Side-chain changes in a minibinder against a CheY-like protein

The target was a CheY-like chemotaxis protein from Arcicella, or possibly one domain of it. The site covered helices and adjoining loops, where aromatic and aliphatic side chains lay among acidic ones. Nothing was measured: all structures and outcomes here were computed predictions.

Target sequence: MNNIPQTLIVDDEHLNRILLSRSLQSFNISYSETTDGQEAIAWIKQSTEKKIIVLLDLNMPVMDGYEFLFYLECNPEEFSDKQVEIIIVSAASQSSFDELCNLAGITLKTAAYLEKPVSKNRLQEALLLATNNFNSVL

Starting binder, 83 residues: MTLEEYLKKKLGEEKGKKVLDEALEIREKYKDEFDKFDLIEAMKKLKKEFKKIQKKYGIEDDEAAKAVEIAFYVLFKEALKEK

Folding the sequences together gives this model.
């Protein structure tokens, strides 16, 4: 894996975070964990990292993944000092996700959509896609 | 697809219309209030409101509950973005 940026796991279920973190460890990727969208927002705002990949679950308490995306959509200036690439990791279908984003007017592009259960290979491919998005600007 | 059509699809004709009407009333009630809150606090207030609607109409199905949530974000997006 070429220089994959700091990755943030955002998922409320302990087992899901273990599965993702084990894969990231095997890839030698630096990561942190949060349990909801509000923690994720706080983590991103406090981070010194300029490039962050977010593994985002959709169903979470406090602030779910749609609320997190909506927050980013409404507050682009708050994150203007960072490049945030989002990979959705969810049991929900991509078509259902796309429908809801369209209705809510969420125009943020995600780097990939991974339906659970997530294989290690699919996660690796998604991380590479997200990393390439950082390199394609300029 | 309009928000009304979406809500009726997910909740049924009668319940979908009632939920939409209540969400619109809540938007009118709050139309000048959200300028006073940061986005996190405003979203927390919206969450309390759409959770009340879900409970009032006995909405426990995940897809139906999400439809109520999305309806609120659709209706409040302009107020939340702030000029």
């Amino acid at each position: 894996m070429n220089n994959i940026p700091q990755t943030l796991i955002v998922d409320d279920e302990h087992l899901n975070r273990i599965l993702l973190s084990r894969s990231l460890q095997s890839f030698n990727i630096s990561y942190s964990e949060t349990t909801d969208g509000q923690e994720a927002i706080a983590w991103i705002k406090q981070s010194t990292e300029k490039k962050i990949i977010v593994l985002l679950d959709l169903n979470m308490p406090v602030m779910d993944g749609y609320e997190f995306l909506f927050y980013l959509e409404c507050n682009p200036e708050e994150f203007s000092d960072k490049q945030v690439e989002i990979i959705i990791v969810s049991a929900a279908s991509q078509s259902s996700f796309d429908e809801l984003c369209n209705l809510a007017g969420i125009t943020l592009k995600t780097a990939a959509y991974l339906e659970k259960p997530v294989s290690k290979n699919r996660l690796q491919e998604a991380l590479l896609l997200a990393t390439n998005n950082f390199n394609s600007v300029l | 697809m309009t928000l009304e059509e979406y809500l009726k699809k997910k909740l049924g004709e009668e319940k979908g219309k009632k939920v939409l009407d209540e969400a619109l009333e809540i938007r009118e009630k709050y139309k000048d209030e959200f300028d006073k809150f940061d986005l996190i606090e405003a979203m927390k207030k919206l969450k309390k409101e759409f959770k009340k609607i879900q409970k009032k109409y006995g909405i426990e199905d995940d897809e139906a509950a999400k439809a109520v949530e999305i309806a609120f974000y659709v209706l409040f997006k302009e107020a939340l973005k702030e000029k």

The binder faced the site mainly with its third and fourth helices. Each variant was made from the current lead, meaning the best design up to that point. All changes were in the binder, and residues of the other chain are marked as the target's.

1. The first variant had arginine in place of Lys66 and leucine in place of Tyr73, both in helix 4. Lys66 had formed a salt bridge with target Asp64 and touched target Tyr66 and Leu100; Tyr73 had hydrogen-bonded to target Glu67 and rested on target Phe70. The pair was predicted to bind much more tightly and became the current lead. Arginine kept lysine's contacts and added a hydrogen bond to target Asn59, while leucine kept only target Phe70. Arginine's broader hydrogen-bonding group, a wholly nonpolar position 73, or both may have helped.

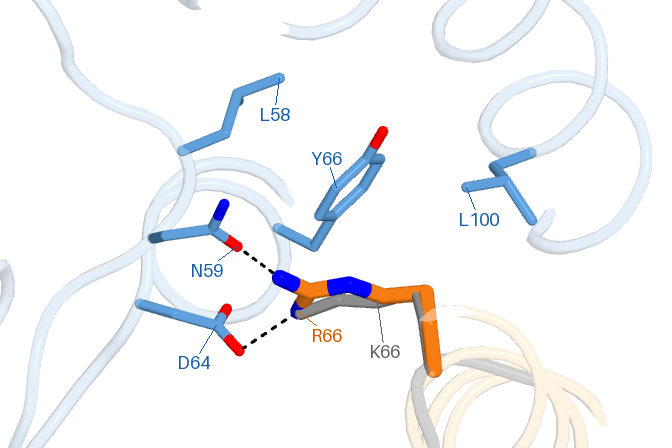
Arginine (orange) in place of Lys66 (gray), with target Asn59, Asp64, Tyr66 and Leu100 in blue. The close-ups each come from a single predicted structure, whose polar contacts are dashed; the text counts only contacts that most of the models share.

2. Next came glycine in place of Gln54, a helix 3 residue without lasting target contact, and lysine in place of Arg66, which had bonded to target Asn59 and Asp64. By the model, binding became far less likely. Lysine kept the salt bridge but lost target Asn59, and several contacts shifted elsewhere. The missing bond may have mattered, though glycine also tends to destabilize helices.

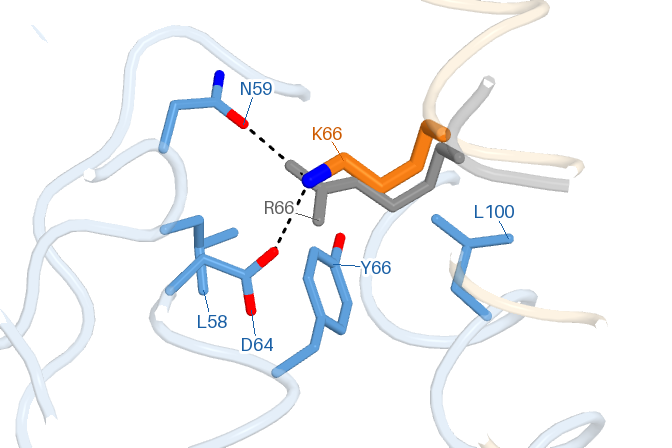
Lysine in place of Arg66, near target Asn59, Asp64 and Tyr66.

3. This variant put methionine in place of Ile40, lysine in place of Phe50 and histidine in place of Glu69. In helix 3, Ile40 had touched target Tyr71 and Phe50 had grazed target Glu67; in helix 4, Glu69 had sat near the like charges of target Asp64 and Glu67. The set was predicted to be strongly deleterious. Yet methionine added target Gln38, Ile41 and Met63, and histidine hydrogen-bonded to target Asp64. Binder Lys47 and Lys81 lost some packing, but the contacts explained little; a charge at position 50 may have disturbed the binder's own core.

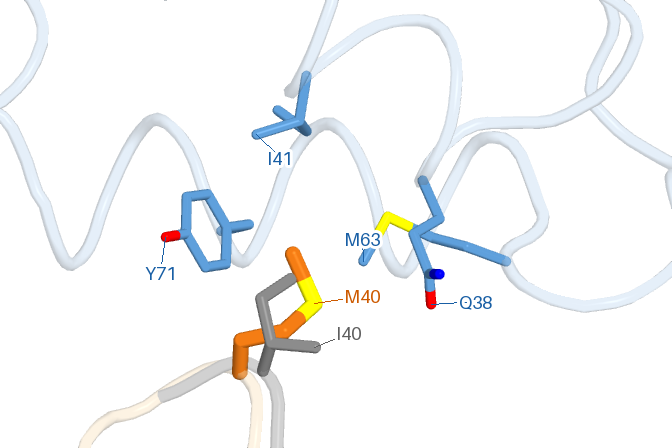
Methionine in place of Ile40, with target Gln38, Ile41, Met63 and Tyr71.

4. The changes were glutamine in place of Lys47, aspartate in place of Glu69 and glutamate in place of Leu73. Lys47, in helix 3, had bonded to target Glu67 and the backbone of target Val62; Glu69 had faced the target's acids, and Leu73 its Phe70. Binding was much less likely, by the model, which found no reliable arrangement of the two chains. Removing a positive charge and adding a negative one plausibly suited this acidic surface poorly.

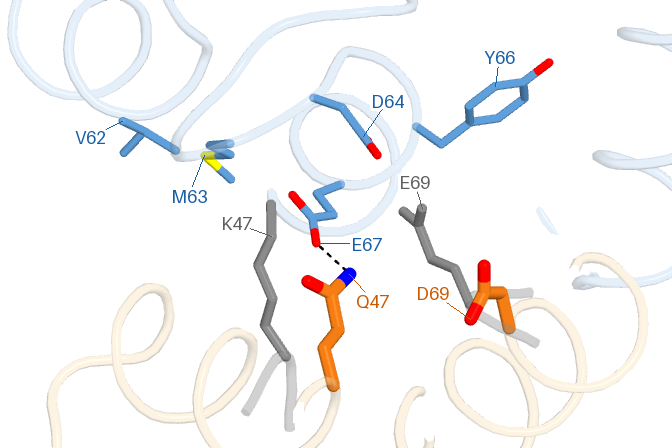
Glutamine in place of Lys47 and aspartate in place of Glu69, near target Val62, Asp64 and Glu67.

5. Tyrosine went in place of Phe37, glutamine in place of Phe50 and alanine in place of Val74. Phe37, in a loop, had made no consistent target contact, Phe50 had skimmed target Glu67, and Val74, in helix 4, had touched target Ala104. Predicted to bind more tightly, this became the current lead. Tyr37 and Gln50 stayed off the target, alanine kept target Ala104, and binder Glu69 and Leu73 gained packing against target Glu67 and Tyr66, respectively. A smaller residue 74 may have let helix 4 settle closer, but no change was tested alone.

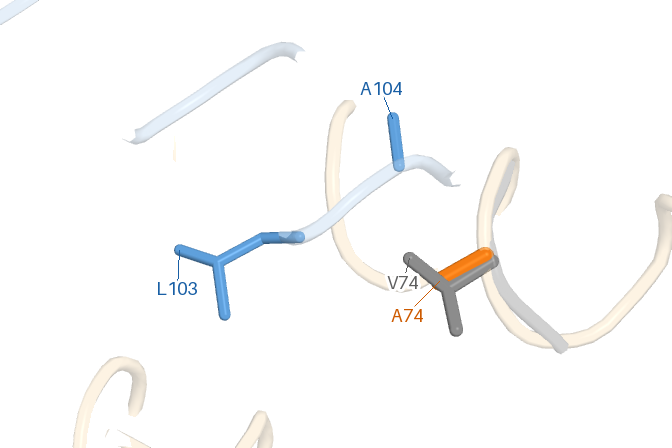
Alanine in place of Val74, beside target Leu103 and Ala104.

6. This variant carried tyrosine in place of Leu39, valine in place of Arg66 and valine in place of Lys77. Leu39, in helix 3, had lain against target Tyr71, Cys74 and Asn75. Arg66 had bonded to target Asn59 and Asp64, and Lys77, in helix 4, to target Glu73 and the backbone of target Gly105. Weaker binding was predicted. Tyrosine added target Phe70, but the valines lost those polar bonds and binder Met43 lost its packing. Together these losses probably outweighed a new salt bridge from binder Lys81 to target Glu73.

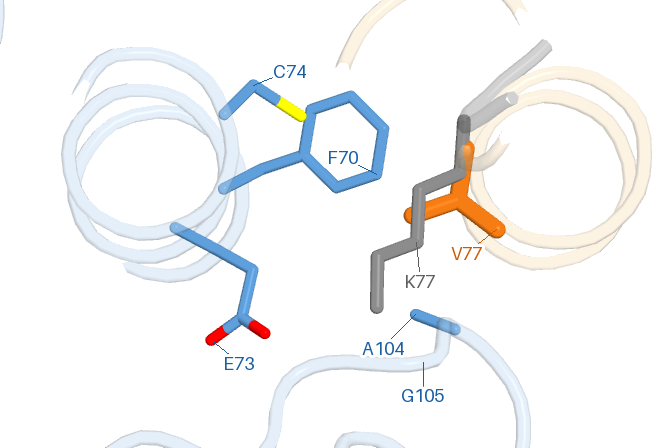
Valine in place of Lys77, with target Phe70, Glu73 and Gly105.

7. Glutamate in place of Arg66 was paired with isoleucine in place of Leu73. The arginine had engaged target Asn59, Asp64, Tyr66 and Leu100, and the leucine target Tyr66 and Phe70. The model rated this variant less likely to bind. Isoleucine added target Ala104, whereas glutamate retained only target Leu100, possibly because target Asp64 repelled it.

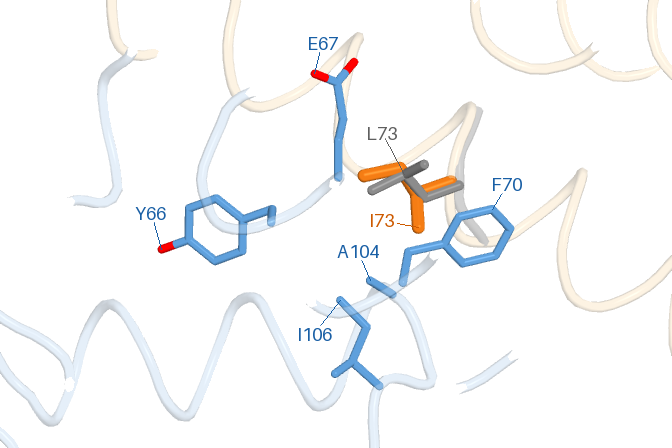
Isoleucine in place of Leu73, among target Tyr66, Phe70 and Ala104.

8. Here isoleucine stood in place of Lys47 and aspartate in place of Lys77. The lysines had formed salt bridges with target Glu67 and Glu73, respectively. The variant was predicted to bind much more weakly. Isoleucine still touched target Glu67 and aspartate target Phe70, but both bridges were gone. Although binder Lys81 picked up target Glu73 and Gly105, that apparently could not repair the poorer charge match.

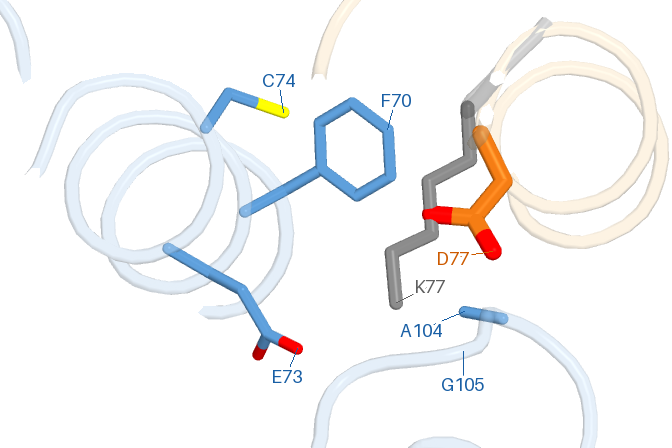
Aspartate in place of Lys77, near target Phe70, Glu73 and Gly105.

9. Isoleucine in place of Tyr6 came with aspartate in place of Leu73. Tyr6, in helix 1, had leaned on target Leu100 and Leu103, and Leu73 on target Tyr66 and Phe70. The predicted effect was severely deleterious, and the binder could not be placed with confidence. Burying a carboxylate against aromatic rings was a likely cost, though losing Tyr6 may have contributed.

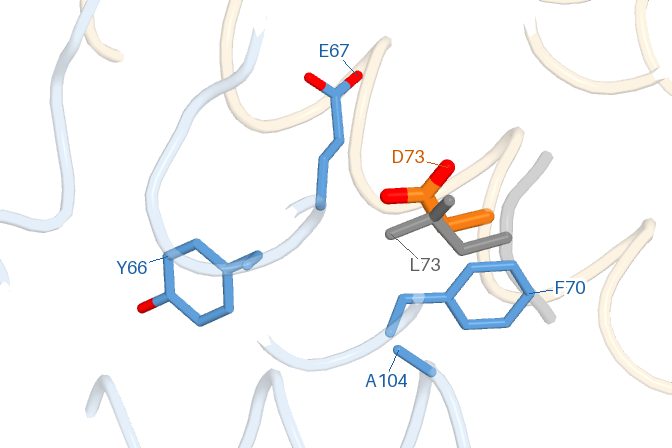
Aspartate in place of Leu73, with target Tyr66, Glu67 and Phe70.

10. Helix 4 received valine in place of Ile70 and phenylalanine in place of Ala74. Ile70 had contacted target Tyr66, Leu100, Leu103 and Ala104, and Ala74 only the last of these. Binding was predicted to weaken. Valine lost target Tyr66, phenylalanine added target Leu103, and binder Phe76 replaced Leu80 against target Phe70. The bulky ring may have shifted how the helix sat.

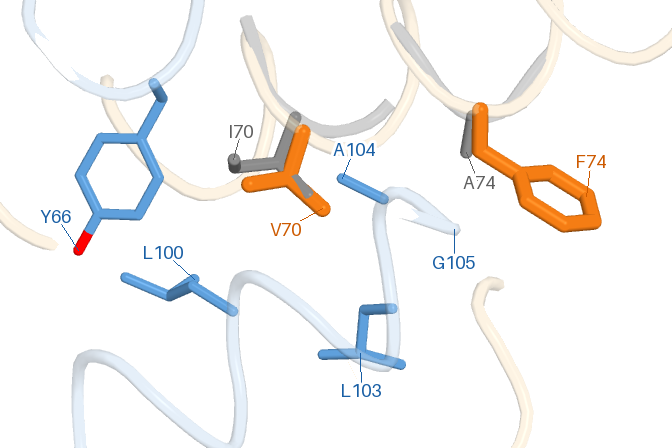
Valine in place of Ile70 and phenylalanine in place of Ala74, facing target Tyr66, Leu100, Leu103 and Ala104.

11. This variant combined lysine in place of Arg66, tyrosine in place of Leu73 and isoleucine in place of Ala74. The old residues had spanned the target from Asn59 and Asp64 across Tyr66 and Phe70 to Ala104. It was far less likely to bind, by the model, and gave no dependable complex. Lys66 and Tyr73 had both fitted in the starting design, so they may have been harder to accommodate alongside a larger residue 74.

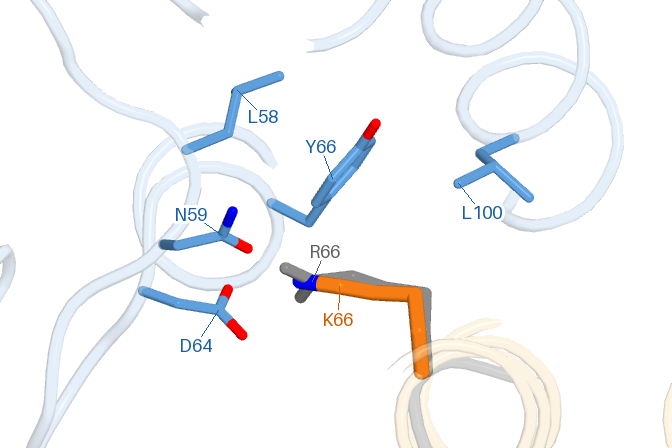
Lysine in place of Arg66, laid onto the earlier design's pose, with target Asn59, Asp64 and Tyr66.

12. Asparagine was put in place of Met43 and phenylalanine in place of Ile70. Met43, in helix 3, had nestled against target Glu67, Phe70 and Tyr71, and Ile70 against target Tyr66, Leu100, Leu103 and Ala104. Much weaker binding was predicted. Phenylalanine kept the same partners, but asparagine only brushed target Val62 and Glu67, and binder Arg66 lost its salt bridge. A short polar residue probably covered the aromatic patch poorly, and the new ring may have crowded the arginine.

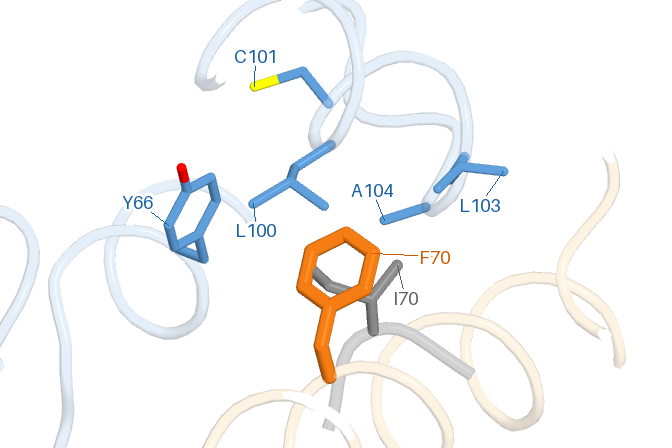
Phenylalanine in place of Ile70, against target Tyr66, Leu100, Leu103 and Ala104.

13. The changes were tyrosine in place of Met1, serine in place of Leu73 and tryptophan in place of Leu80. The terminal Met1 had lightly touched target Glu99 and Leu103; both helix 4 leucines had met target Phe70, and Leu73 also target Tyr66. The model made binding far less likely and left the binder's position uncertain. Serine may have been too small and polar for those rings, or tryptophan too large.

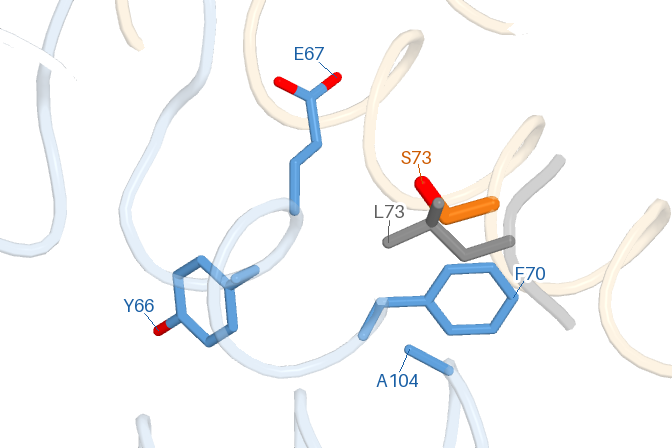
Serine in place of Leu73, near target Tyr66, Phe70 and Ala104.

14. This variant had valine in place of Met43, lysine in place of Arg66 and valine in place of Glu69. Met43 had covered target Glu67, Phe70 and Tyr71, Arg66 had bonded to target Asn59 and Asp64, and Glu69 had adjoined target Asp64 and Glu67. The combination was predicted to be highly deleterious. Lysine kept both bonds this time, though not its contact with target Leu100, and Val69 removed a like charge. Val43, however, merely grazed target Met63, making lost aromatic packing a plausible cause.

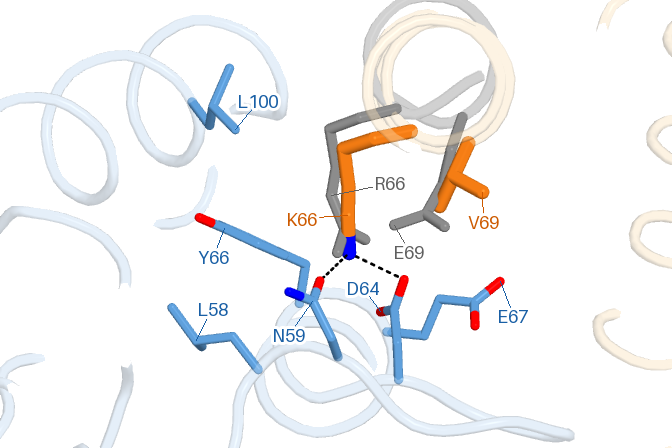
Lysine in place of Arg66 and valine in place of Glu69, with target Asn59, Asp64 and Glu67.

15. Proline in place of Leu73 accompanied tyrosine in place of Lys77. Leu73 had touched target Tyr66 and Phe70, and Lys77 target Phe70, Glu73 and Gly105. Predicted binding was much weaker, with no trustworthy placement of the binder. Proline lacks a backbone amide hydrogen and probably disrupted helix 4, while tyrosine could not supply lysine's charge.

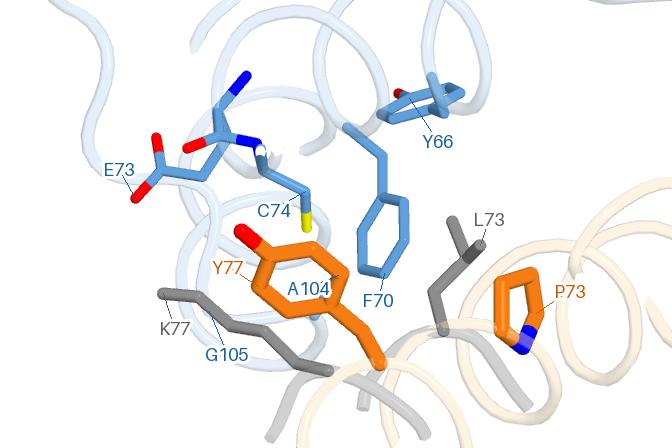
Tyrosine in place of Lys77 and proline in place of Leu73, laid onto the earlier design's pose, with target Tyr66, Phe70 and Glu73.

16. Asparagine went in place of Asp35, asparagine in place of Leu39 and phenylalanine in place of Leu73. Asp35, in a loop, had lacked a stable target contact; Leu39 had touched target Tyr71, Cys74 and Asn75, and Leu73 target Tyr66 and Phe70. The set was predicted to be beneficial and became the current lead. Asn35 stayed clear of the target, Asn39 hydrogen-bonded to target Asn75 and Glu78, and Phe73 added target Glu67 and Ala104. New polar bonds, fuller packing and less negative charge could each have helped.

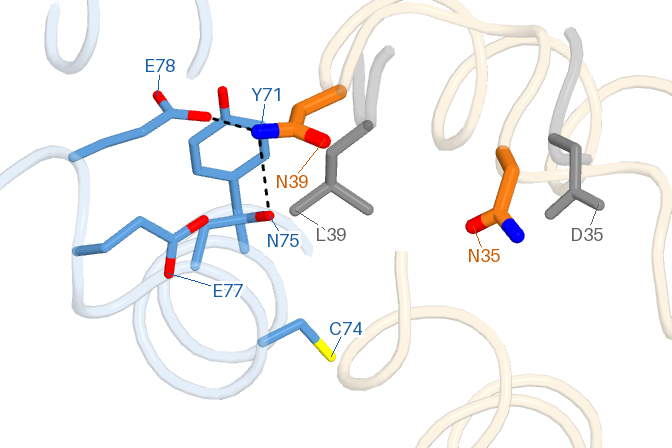
Asparagine in place of both Leu39 and Asp35, with target Tyr71, Asn75 and Glu78.

Variant 16 was the best overall and was predicted to bind much more tightly than the start. Through variants 1, 5 and 16 it had acquired Asn35, Tyr37, Asn39, Gln50, Arg66, Phe73 and Ala74.

Final sequence: MTLEEYLKKKLGEEKGKKVLDEALEIREKYKDEFNKYDNIEAMKKLKKEQKKIQKKYGIEDDEAARAVEIAFFALFKEALKEK

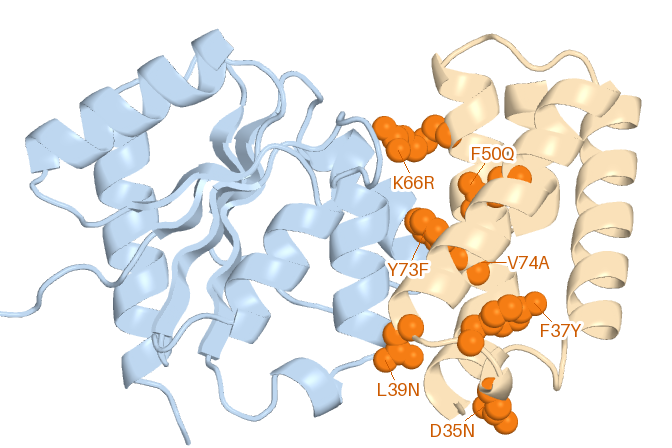
The final complex, with the target pale blue, the binder pale orange and side chains that differ from the start as orange spheres.

The predictions favored a nonpolar center. Binder position 73 suited phenylalanine or leucine against target Tyr66 and Phe70, and position 43 a long methionine against target Phe70 and Tyr71. Binder Ile70 and a small Ala74 lay against the target helix bearing Leu100, Leu103 and Ala104, with binder Tyr6 alongside.

Around that center, they favored positive charges and hydrogen-bond donors: binder Arg66 for target Asn59 and Asp64, Lys47 for target Glu67 and Val62, Lys77 for target Glu73 and Gly105, and Asn39 for target Asn75 and Glu78.

They disfavored variants with an acid, serine or proline at binder position 73, a short residue at 43, added bulk at 70 or 74, or a replacement for Lys47, Lys77 or Arg66, even lysine for the arginine. Binder Glu69 looked mismatched, but no variant replacing it improved the prediction. Since every variant carried several changes, these preferences for single positions remained inferences.